# An antibody against the molybdopterin synthase sulfur carrier subunit

## How the starting design sat

We began with an antibody Fv modelled against the sulfur carrier subunit of molybdopterin synthase from Alphaproteobacteria.

Here is the target: MADILYFGRLSDVTGKDSEKLDIPAAITDTAALRRWLDEEKSADGAFLDKSVRLAINNEIVVDPHPVSRSDEIAFMPPVGGG

And the starting design: VH: EVKLHQSGAELVNPGASVKISCKAPGYASVSPITEWVKQRPGHGLEWIGEINSKNGKINYNEKFKDKATFTADTSSNTAYMQLSSLTSDDSAVYYCAKSYFVYWGQGTTVTVSS VL: DIELTQSPSSMYASLGERVTITCKASQDINDILNWFQQKPGKSPKTLIYHADELNDGVPSRFSGSGSGQDYSLIISSLEFEDMGIYYCLQLRSKPRTFGGGTKLELK

Predicted starting complex, target first:
Amino acid sequence: MADILYFGRLSDVTGKDSEKLDIPAAITDTAALRRWLDEEKSADGAFLDKSVRLAINNEIVVDPHPVSRSDEIAFMPPVGGG
Amino acid sequence: EVKLHQSGAELVNPGASVKISCKAPGYASVSPITEWVKQRPGHGLEWIGEINSKNGKINYNEKFKDKATFTADTSSNTAYMQLSSLTSDDSAVYYCAKSYFVYWGQGTTVTVSS
Amino acid sequence: DIELTQSPSSMYASLGERVTITCKASQDINDILNWFQQKPGKSPKTLIYHADELNDGVPSRFSGSGSGQDYSLIISSLEFEDMGIYYCLQLRSKPRTFGGGTKLELK
Repeated sequence: MADILYFGRLSDVTGKDSEKLDIPAAITDTAALRRWLDEEKSADGAFLDKSVRLAINNEIVVDPHPVSRSDEIAFMPPVGGG
Repeated sequence: EVKLHQSGAELVNPGASVKISCKAPGYASVSPITEWVKQRPGHGLEWIGEINSKNGKINYNEKFKDKATFTADTSSNTAYMQLSSLTSDDSAVYYCAKSYFVYWGQGTTVTVSS
Repeated sequence: DIELTQSPSSMYASLGERVTITCKASQDINDILNWFQQKPGKSPKTLIYHADELNDGVPSRFSGSGSGQDYSLIISSLEFEDMGIYYCLQLRSKPRTFGGGTKLELK
């Protein structure tokens, strides 16, 4: 299972600071992960916002980047304004 | 090329109903939302609405609220759109889509005879 | 409803030419915009999603750019199989809305 961390306003959107999820095998990169997770959480585009950065196992990445079902994945919106 | 699979073409009388199916392969069925689109010859595309098969939430375009009805069968990865009280204005190609429109169906042509 | 205005509505281009098609939204859509191609008698095929992400199996000569209200689809070197109609689609708000299309034909 993957460990998903929700920072900033994304913790309000999901109602959680973190969770363990089984990422479907068809979801193999961060761009697909954003689409899937946005639908799963009914987040109305919040995960698709390009200002939200991703870290995989503590490394900042850019879409598309490979993901695996055992990764720690952090969604990090910007602090403050743009 | 793998796509969402829609049911076949329909030729129907005015006033009748039709039910169009959209079956997703495994990699596309992970997306819980099915979108429905109408395309008329010589006209643009119109969003009819969507159904979330996981939580049952439905959003209709207001233009189609009294025309279209969505259902889904999660056990078969199949979504359905029923069109009621058909008129010639309902003659079109209808598409389904999933995963933020990354996956499209092949289309279903509905022809309402006069 | 968010209106999408595509330009041009139609164009002719030569093989190997760089082609740019634009889509202007009536309000900020935060890059939640797809580009898809439709050939005569065929179903749509998504080329670009989320403004600039290349869909699987789409040739790398296709790219997307833009932000806010202004978006572009670019074909770096036109090939024969690229003929068809190109549409933009916004997914920021409901109802989902489509551009009017751009018909691309060989010169």

Numbering runs sequentially along each chain. I'll call the antibody's residues heavy or light; all others are the target's. Every structure and binding effect here was computed, and none has been tested experimentally.

The heavy chain lay against the helix bearing Arg35, Trp36, Asp38, Glu39 and Glu40. The light chain reached Ala31, Arg35, Leu48 and Lys50. Each trial mutated the best design so far, the incumbent.

## The light chain and the helix's flanks

Trial 1 combined light D31R, I32P, Y49Q and E53Y, and predicted engagement of the target waned sharply. Light Pro32 lost Leu48, light Arg31 only grazed Lys50, and light Gln49 kept a hydrogen bond to Arg35 without the former ring's packing. Light Tyr53 lay against Ala31 and Pro64. The losses could not be pinned on one mutation.

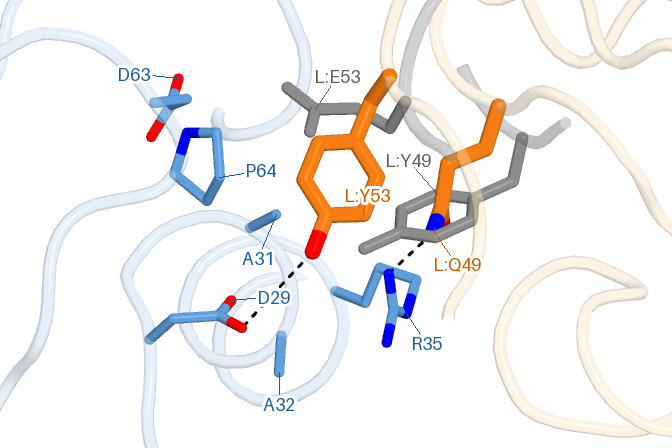
Light E53Y and Y49Q near Ala31, Arg35, Asp63 and Pro64, with old side chains gray, new ones orange and target residues blue. In every panel, a dashed line is a polar contact in that particular model; the text goes by what most predictions agree on, which may be fewer bonds.

Trial 2 took light E53Y alone, and the modelled binder appeared to match the incumbent. Light Glu53 had sat near the like charge of Asp63; tyrosine hydrogen-bonded to it and added packing on Lys50. Heavy Val30 lost its backbone hydrogen bond to Trp36, perhaps cancelling the gain. The starting design stayed.

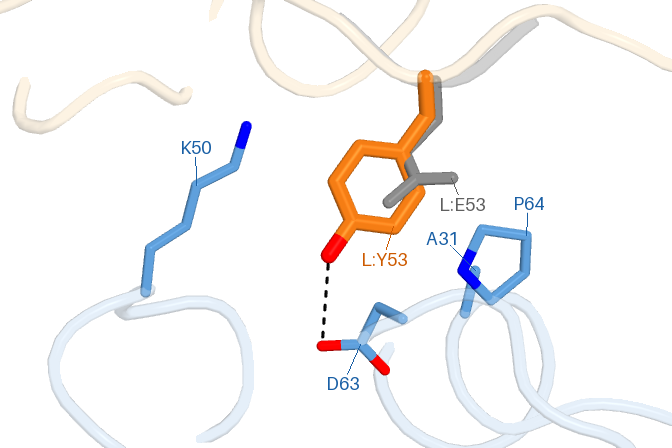
Light E53Y with Ala31, Lys50, Asp63 and Pro64.

As for trial 3, heavy V30T and S99L with light D31S and E53Y, it was predicted to bind far more loosely. Heavy Thr30 no longer packed on Trp36, and heavy Leu99 traded serine's hydrogen bond to Arg35 for packing and a backbone bond to Glu39. Light Ser31 still touched Lys50, and light Tyr53 again bonded to Asp63. The new contacts evidently did not compensate.

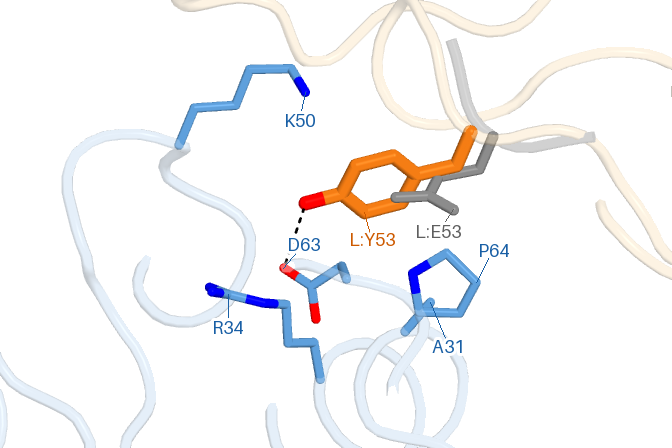
Light E53Y with Ala31, Arg34, Lys50 and Asp63.

Trial 4's light I32R variant was expected to bind less avidly than the incumbent. Isoleucine had packed on Leu48; arginine turned to Gly45 and formed a salt bridge with Asp44. Heavy Ile33 left Glu39 and light Asp31 left Lys50, so the charge pair may have come at the expense of packing.

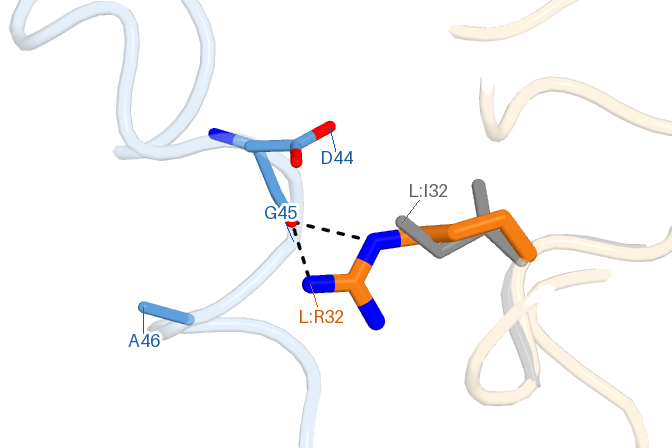
Light I32R near Asp44, Gly45 and Ala46, with the old binder laid onto the new pose.

In trial 5, with heavy V30T and N52R plus light D31T and R92V, computed engagement fell steeply. Heavy Arg52 gained hydrogen bonds to Ser42 and the backbone of Glu39 and Glu40, and light Thr31 stayed on Lys50. But heavy Thr30 lost Trp36, and light Val92 gave up a faint contact with Asp44. Both threonine variants at heavy 30 had shed tryptophan packing, though neither isolated its cost.

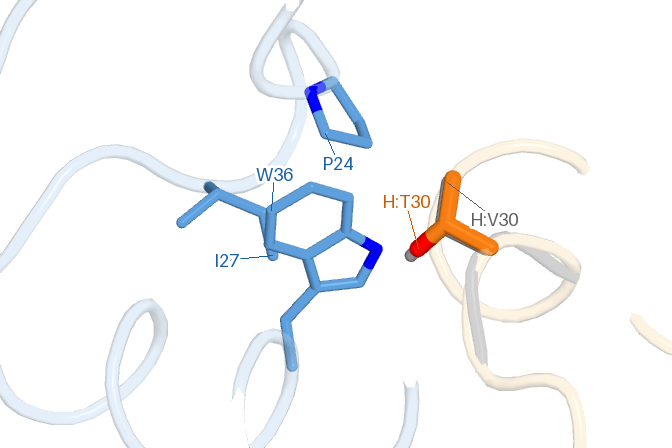
Heavy V30T with Pro24, Ile27 and Trp36.

## The CDR1 loops and light CDR2

With heavy S31F in place, trial 6 was predicted to outbind the incumbent. Serine had offered a hydrogen bond to Glu39. Phenylalanine packed against Ile27, Arg35, Trp36 and Glu39, and heavy Ile33 gained a backbone bond to Glu39. The ring probably covered nonpolar surface that serine was too small to reach. This became the incumbent.

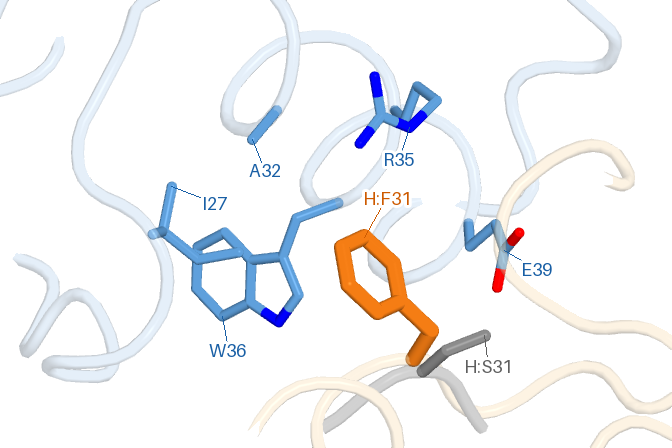
Heavy S31F among Ile27, Ala32, Arg35, Trp36 and Glu39.

Trial 7 returned to light E53Y, now modelled as binding more tightly. The glutamate had paired with Lys50 while remaining near Asp63. Tyrosine removed that like charge and packed on Ala31, Lys50 and Asp63, while light Asp31 took up a salt bridge with Lys50. We carried it forward; given trial 2, its value apparently depended on the surrounding design.

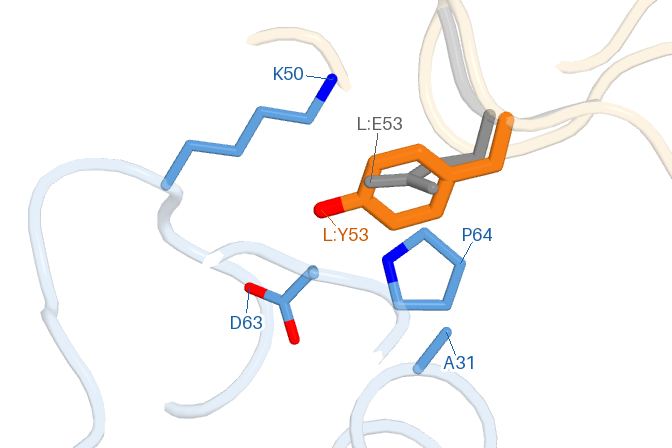
Light E53Y beside Ala31, Lys50, Asp63 and Pro64.

Trial 8's light D52R variant was predicted to bind less avidly. Aspartate's salt bridge with Lys50 became mere packing, and light His50 lost its backbone bond to that lysine. Setting a positive charge against another plausibly hurt.

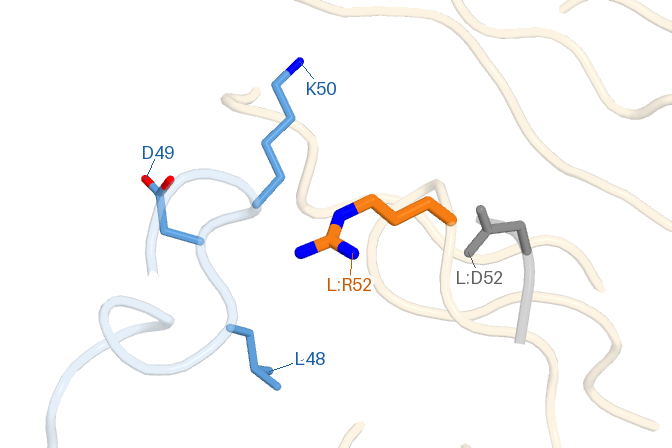
Light D52R with Leu48, Asp49 and Lys50.

Trial 9 joined heavy F31H to light D31Y, I32L and Y49F, and modelled engagement waned. Heavy His31 retained only Trp36 from the phenylalanine's patch, and light Tyr31 could not form the salt bridge with Lys50. Light Leu32 kept Leu48, and light Phe49 added packing on Arg35. The shrunken patch was a plausible cause, but not an isolated one.

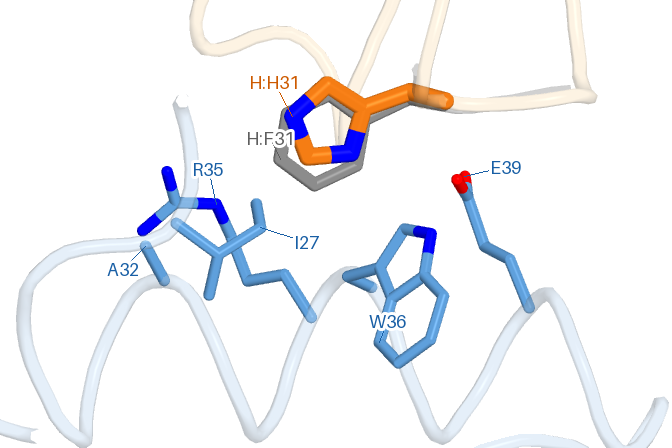
Heavy F31H among Ile27, Ala32, Arg35, Trp36 and Glu39.

With heavy P32I and light D31S, I32R and Y53N, trial 10 appeared in the model to outbind the incumbent. Heavy Ile32 formed a backbone hydrogen bond to Glu39, perhaps using the amide hydrogen that proline lacks. Light Ser31 let go of Lys50, and light Asn53 exchanged ring packing for a bond to Leu48's backbone.

Light Arg32 left Leu48, bonded to Asp44's backbone and formed a salt bridge with Asp49. Arginine here had fared poorly in trial 4, where it paired with Asp44, so context seemed to matter. All four mutations were carried forward, with the credit shared.

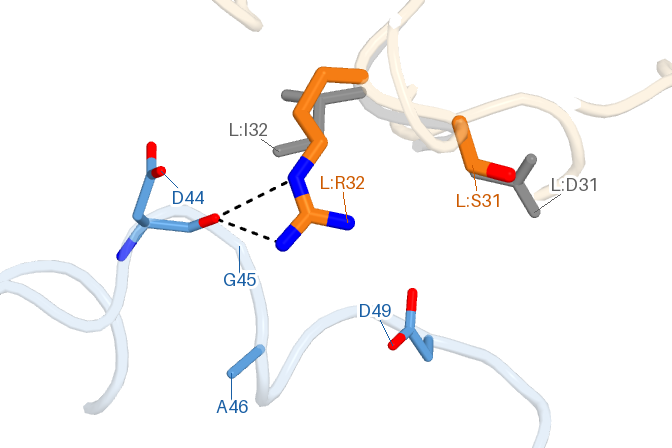
Light I32R and D31S near Asp44, Gly45, Ala46 and Asp49, with the old binder laid onto the new pose.

Trial 11, light R32Y, was computed to bind more loosely. Tyrosine packed on Gly45 and Leu48 and bonded to the backbone of Gly45 and Asp49, but the salt bridge was gone. In this setting, the acidic loop seemed to prefer a positive partner.

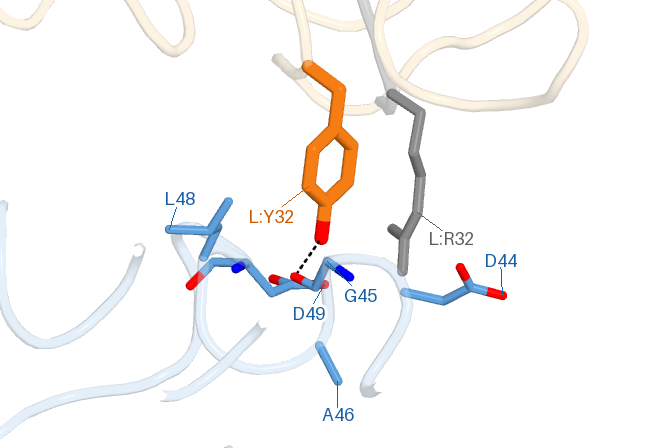
Light R32Y with Asp44, Gly45, Leu48 and Asp49.

## Around Arg35 and Lys50

Trial 12's heavy Y103F variant was expected to bind about as well as the incumbent. Either ring only brushed Arg35, so the hydroxyl probably contributed little. We kept the tyrosine.

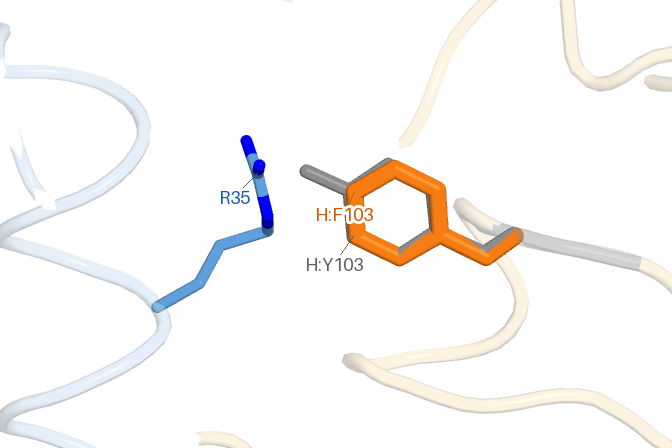
Heavy Y103F near Arg35.

In trial 13, with light D52A, predicted engagement persisted essentially unchanged. The aspartate by now had no salt bridge with Lys50; alanine lost the packing but preserved the backbone hydrogen bond. The acid looked dispensable here, suggesting that trial 8 had suffered partly from what arginine introduced. The incumbent stood.

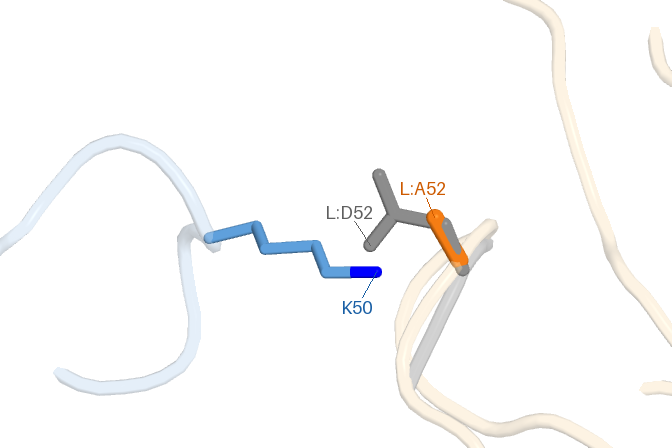
Light D52A beside Lys50.

## Along the helix and the adjoining loop

With heavy I32R, K54Y and Y100Q plus light N53Y, trial 14 was predicted to fall far below the incumbent. Heavy Arg32 formed a salt bridge with Glu40 as heavy Tyr54 lost one, and light Tyr53 added packing while keeping its bond to Leu48. Heavy Tyr100 had spanned Arg35, Asp38, Glu39 and Leu48; glutamine retained only the hydrogen bond to Asp38. Losing that central ring may have mattered most, though light Arg32 and His50 also left Asp49.

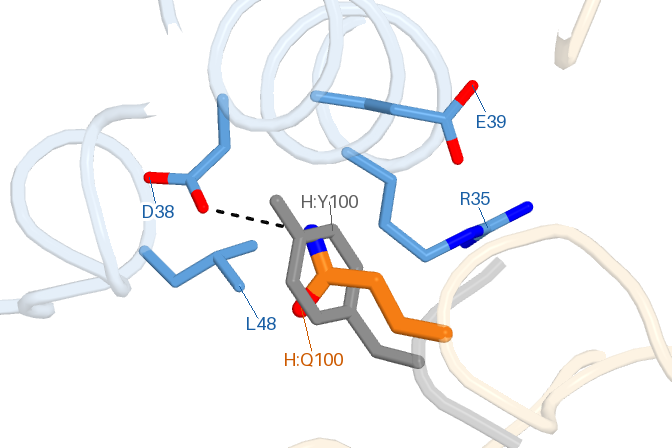
Heavy Y100Q with Arg35, Asp38, Glu39 and Leu48.

Trial 15, heavy I33P, was modelled as binding far more loosely. Proline still packed on Glu39 but lost the backbone hydrogen bond, and heavy Ile32 and Tyr100 also lost contacts with that residue. Proline cannot donate such a bond and restricts the backbone, so it probably unsettled the whole arrangement.

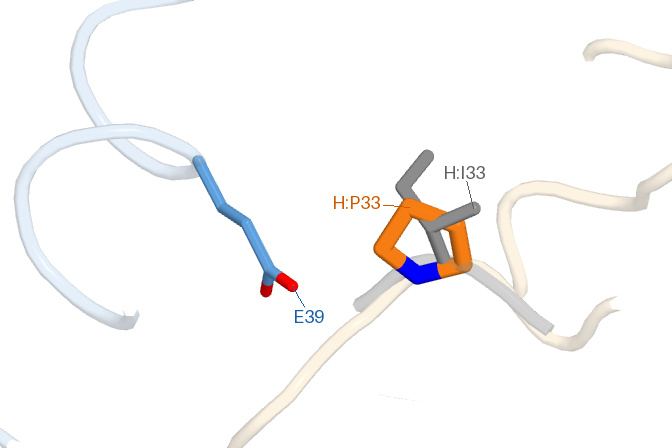
Heavy I33P beside Glu39.

Trial 16's heavy F31Y variant was expected to bind about as well as the incumbent. Tyrosine kept Ile27, Arg35 and Trp36 while losing Glu39, suggesting that the six-membered ring did most of the work. Phenylalanine stayed.

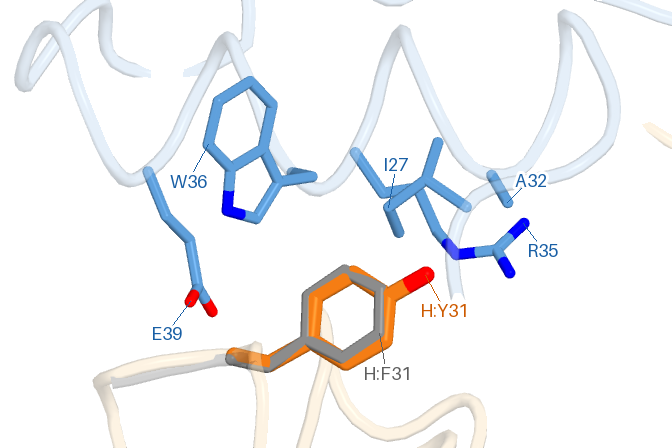
Heavy F31Y among Ile27, Ala32, Arg35, Trp36 and Glu39.

Trial 17 combined heavy F31I, I32P, Y100R and V102K, and computed engagement dropped sharply. Heavy Ile31 held only Trp36, and the backbone bonds from heavy 32 and 33 to Glu39 vanished. Heavy Arg100 merely skimmed the surface despite the nearby acids, while heavy Lys102 put a positive charge beside Arg35. Any of these could have contributed.

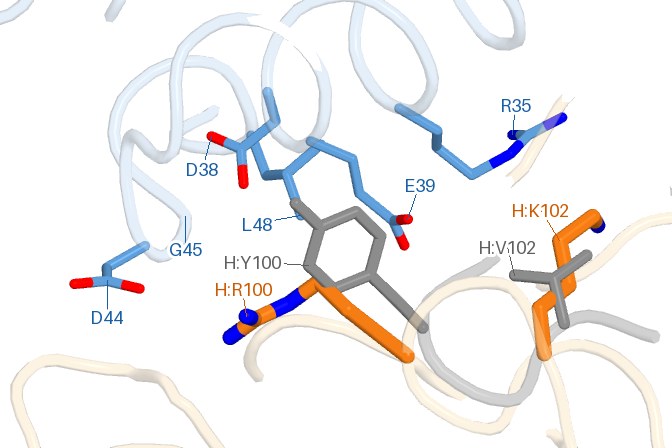
Heavy Y100R and V102K with Arg35, Asp38, Glu39, Asp44, Gly45 and Leu48.

With light H50Y in place, trial 18 was predicted to underperform the incumbent. Tyrosine still packed on Gly45 and Leu48 but lost histidine's packing and hydrogen bond with Asp49, and light Arg32 lost its salt bridge there too. The larger ring apparently disturbed that polar cluster.

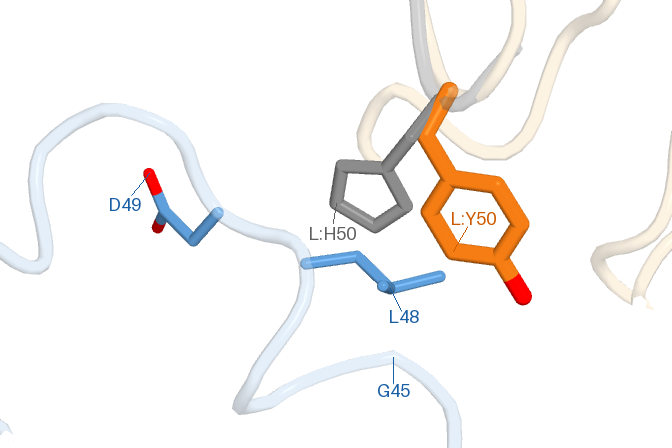
Light H50Y with Gly45, Leu48 and Asp49.

## What this target wants

The overall best was the trial 10 design, predicted to bind far better than the start, with a confidently modelled interface. It differed from the start by heavy S31F and P32I and light D31S, I32R and E53N.

Its sequence: VH: EVKLHQSGAELVNPGASVKISCKAPGYASVFIITEWVKQRPGHGLEWIGEINSKNGKINYNEKFKDKATFTADTSSNTAYMQLSSLTSDDSAVYYCAKSYFVYWGQGTTVTVSS VL: DIELTQSPSSMYASLGERVTITCKASQDINSRLNWFQQKPGKSPKTLIYHADNLNDGVPSRFSGSGSGQDYSLIISSLEFEDMGIYYCLQLRSKPRTFGGGTKLELK

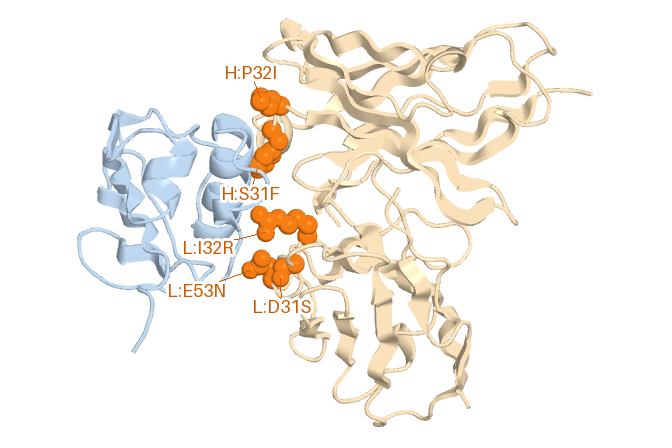
The final complex, with the target pale blue, the binder pale orange and side chains that differ from the start as orange spheres.

On the helix, the predictions favored phenylalanine or tyrosine at heavy 31, covering Ile27, Arg35 and Trp36, and a backbone at heavy 32 and 33 free to hydrogen-bond with Glu39. They also favored keeping heavy Tyr100 across the centre, heavy Val30 on Trp36, and heavy Ser99 and light Tyr49 bonded to Arg35, although those were only changed alongside other mutations.

On the adjoining loop, they favored light His50 and, in the final setting, light Arg32, both meeting Asp49. Heavy Lys54 and light Arg92 supplied salt bridges to Glu40 and Asp44. Light 53 depended on context, while alanine at light 52 and phenylalanine at heavy 103 were tolerated.

The predictions argued against proline at heavy 33, tyrosine in place of either Asp49 partner, and arginine at light 52 facing Lys50. Less directly, they discouraged a positive charge beside Arg35 and giving up the rings at heavy 31 and 100.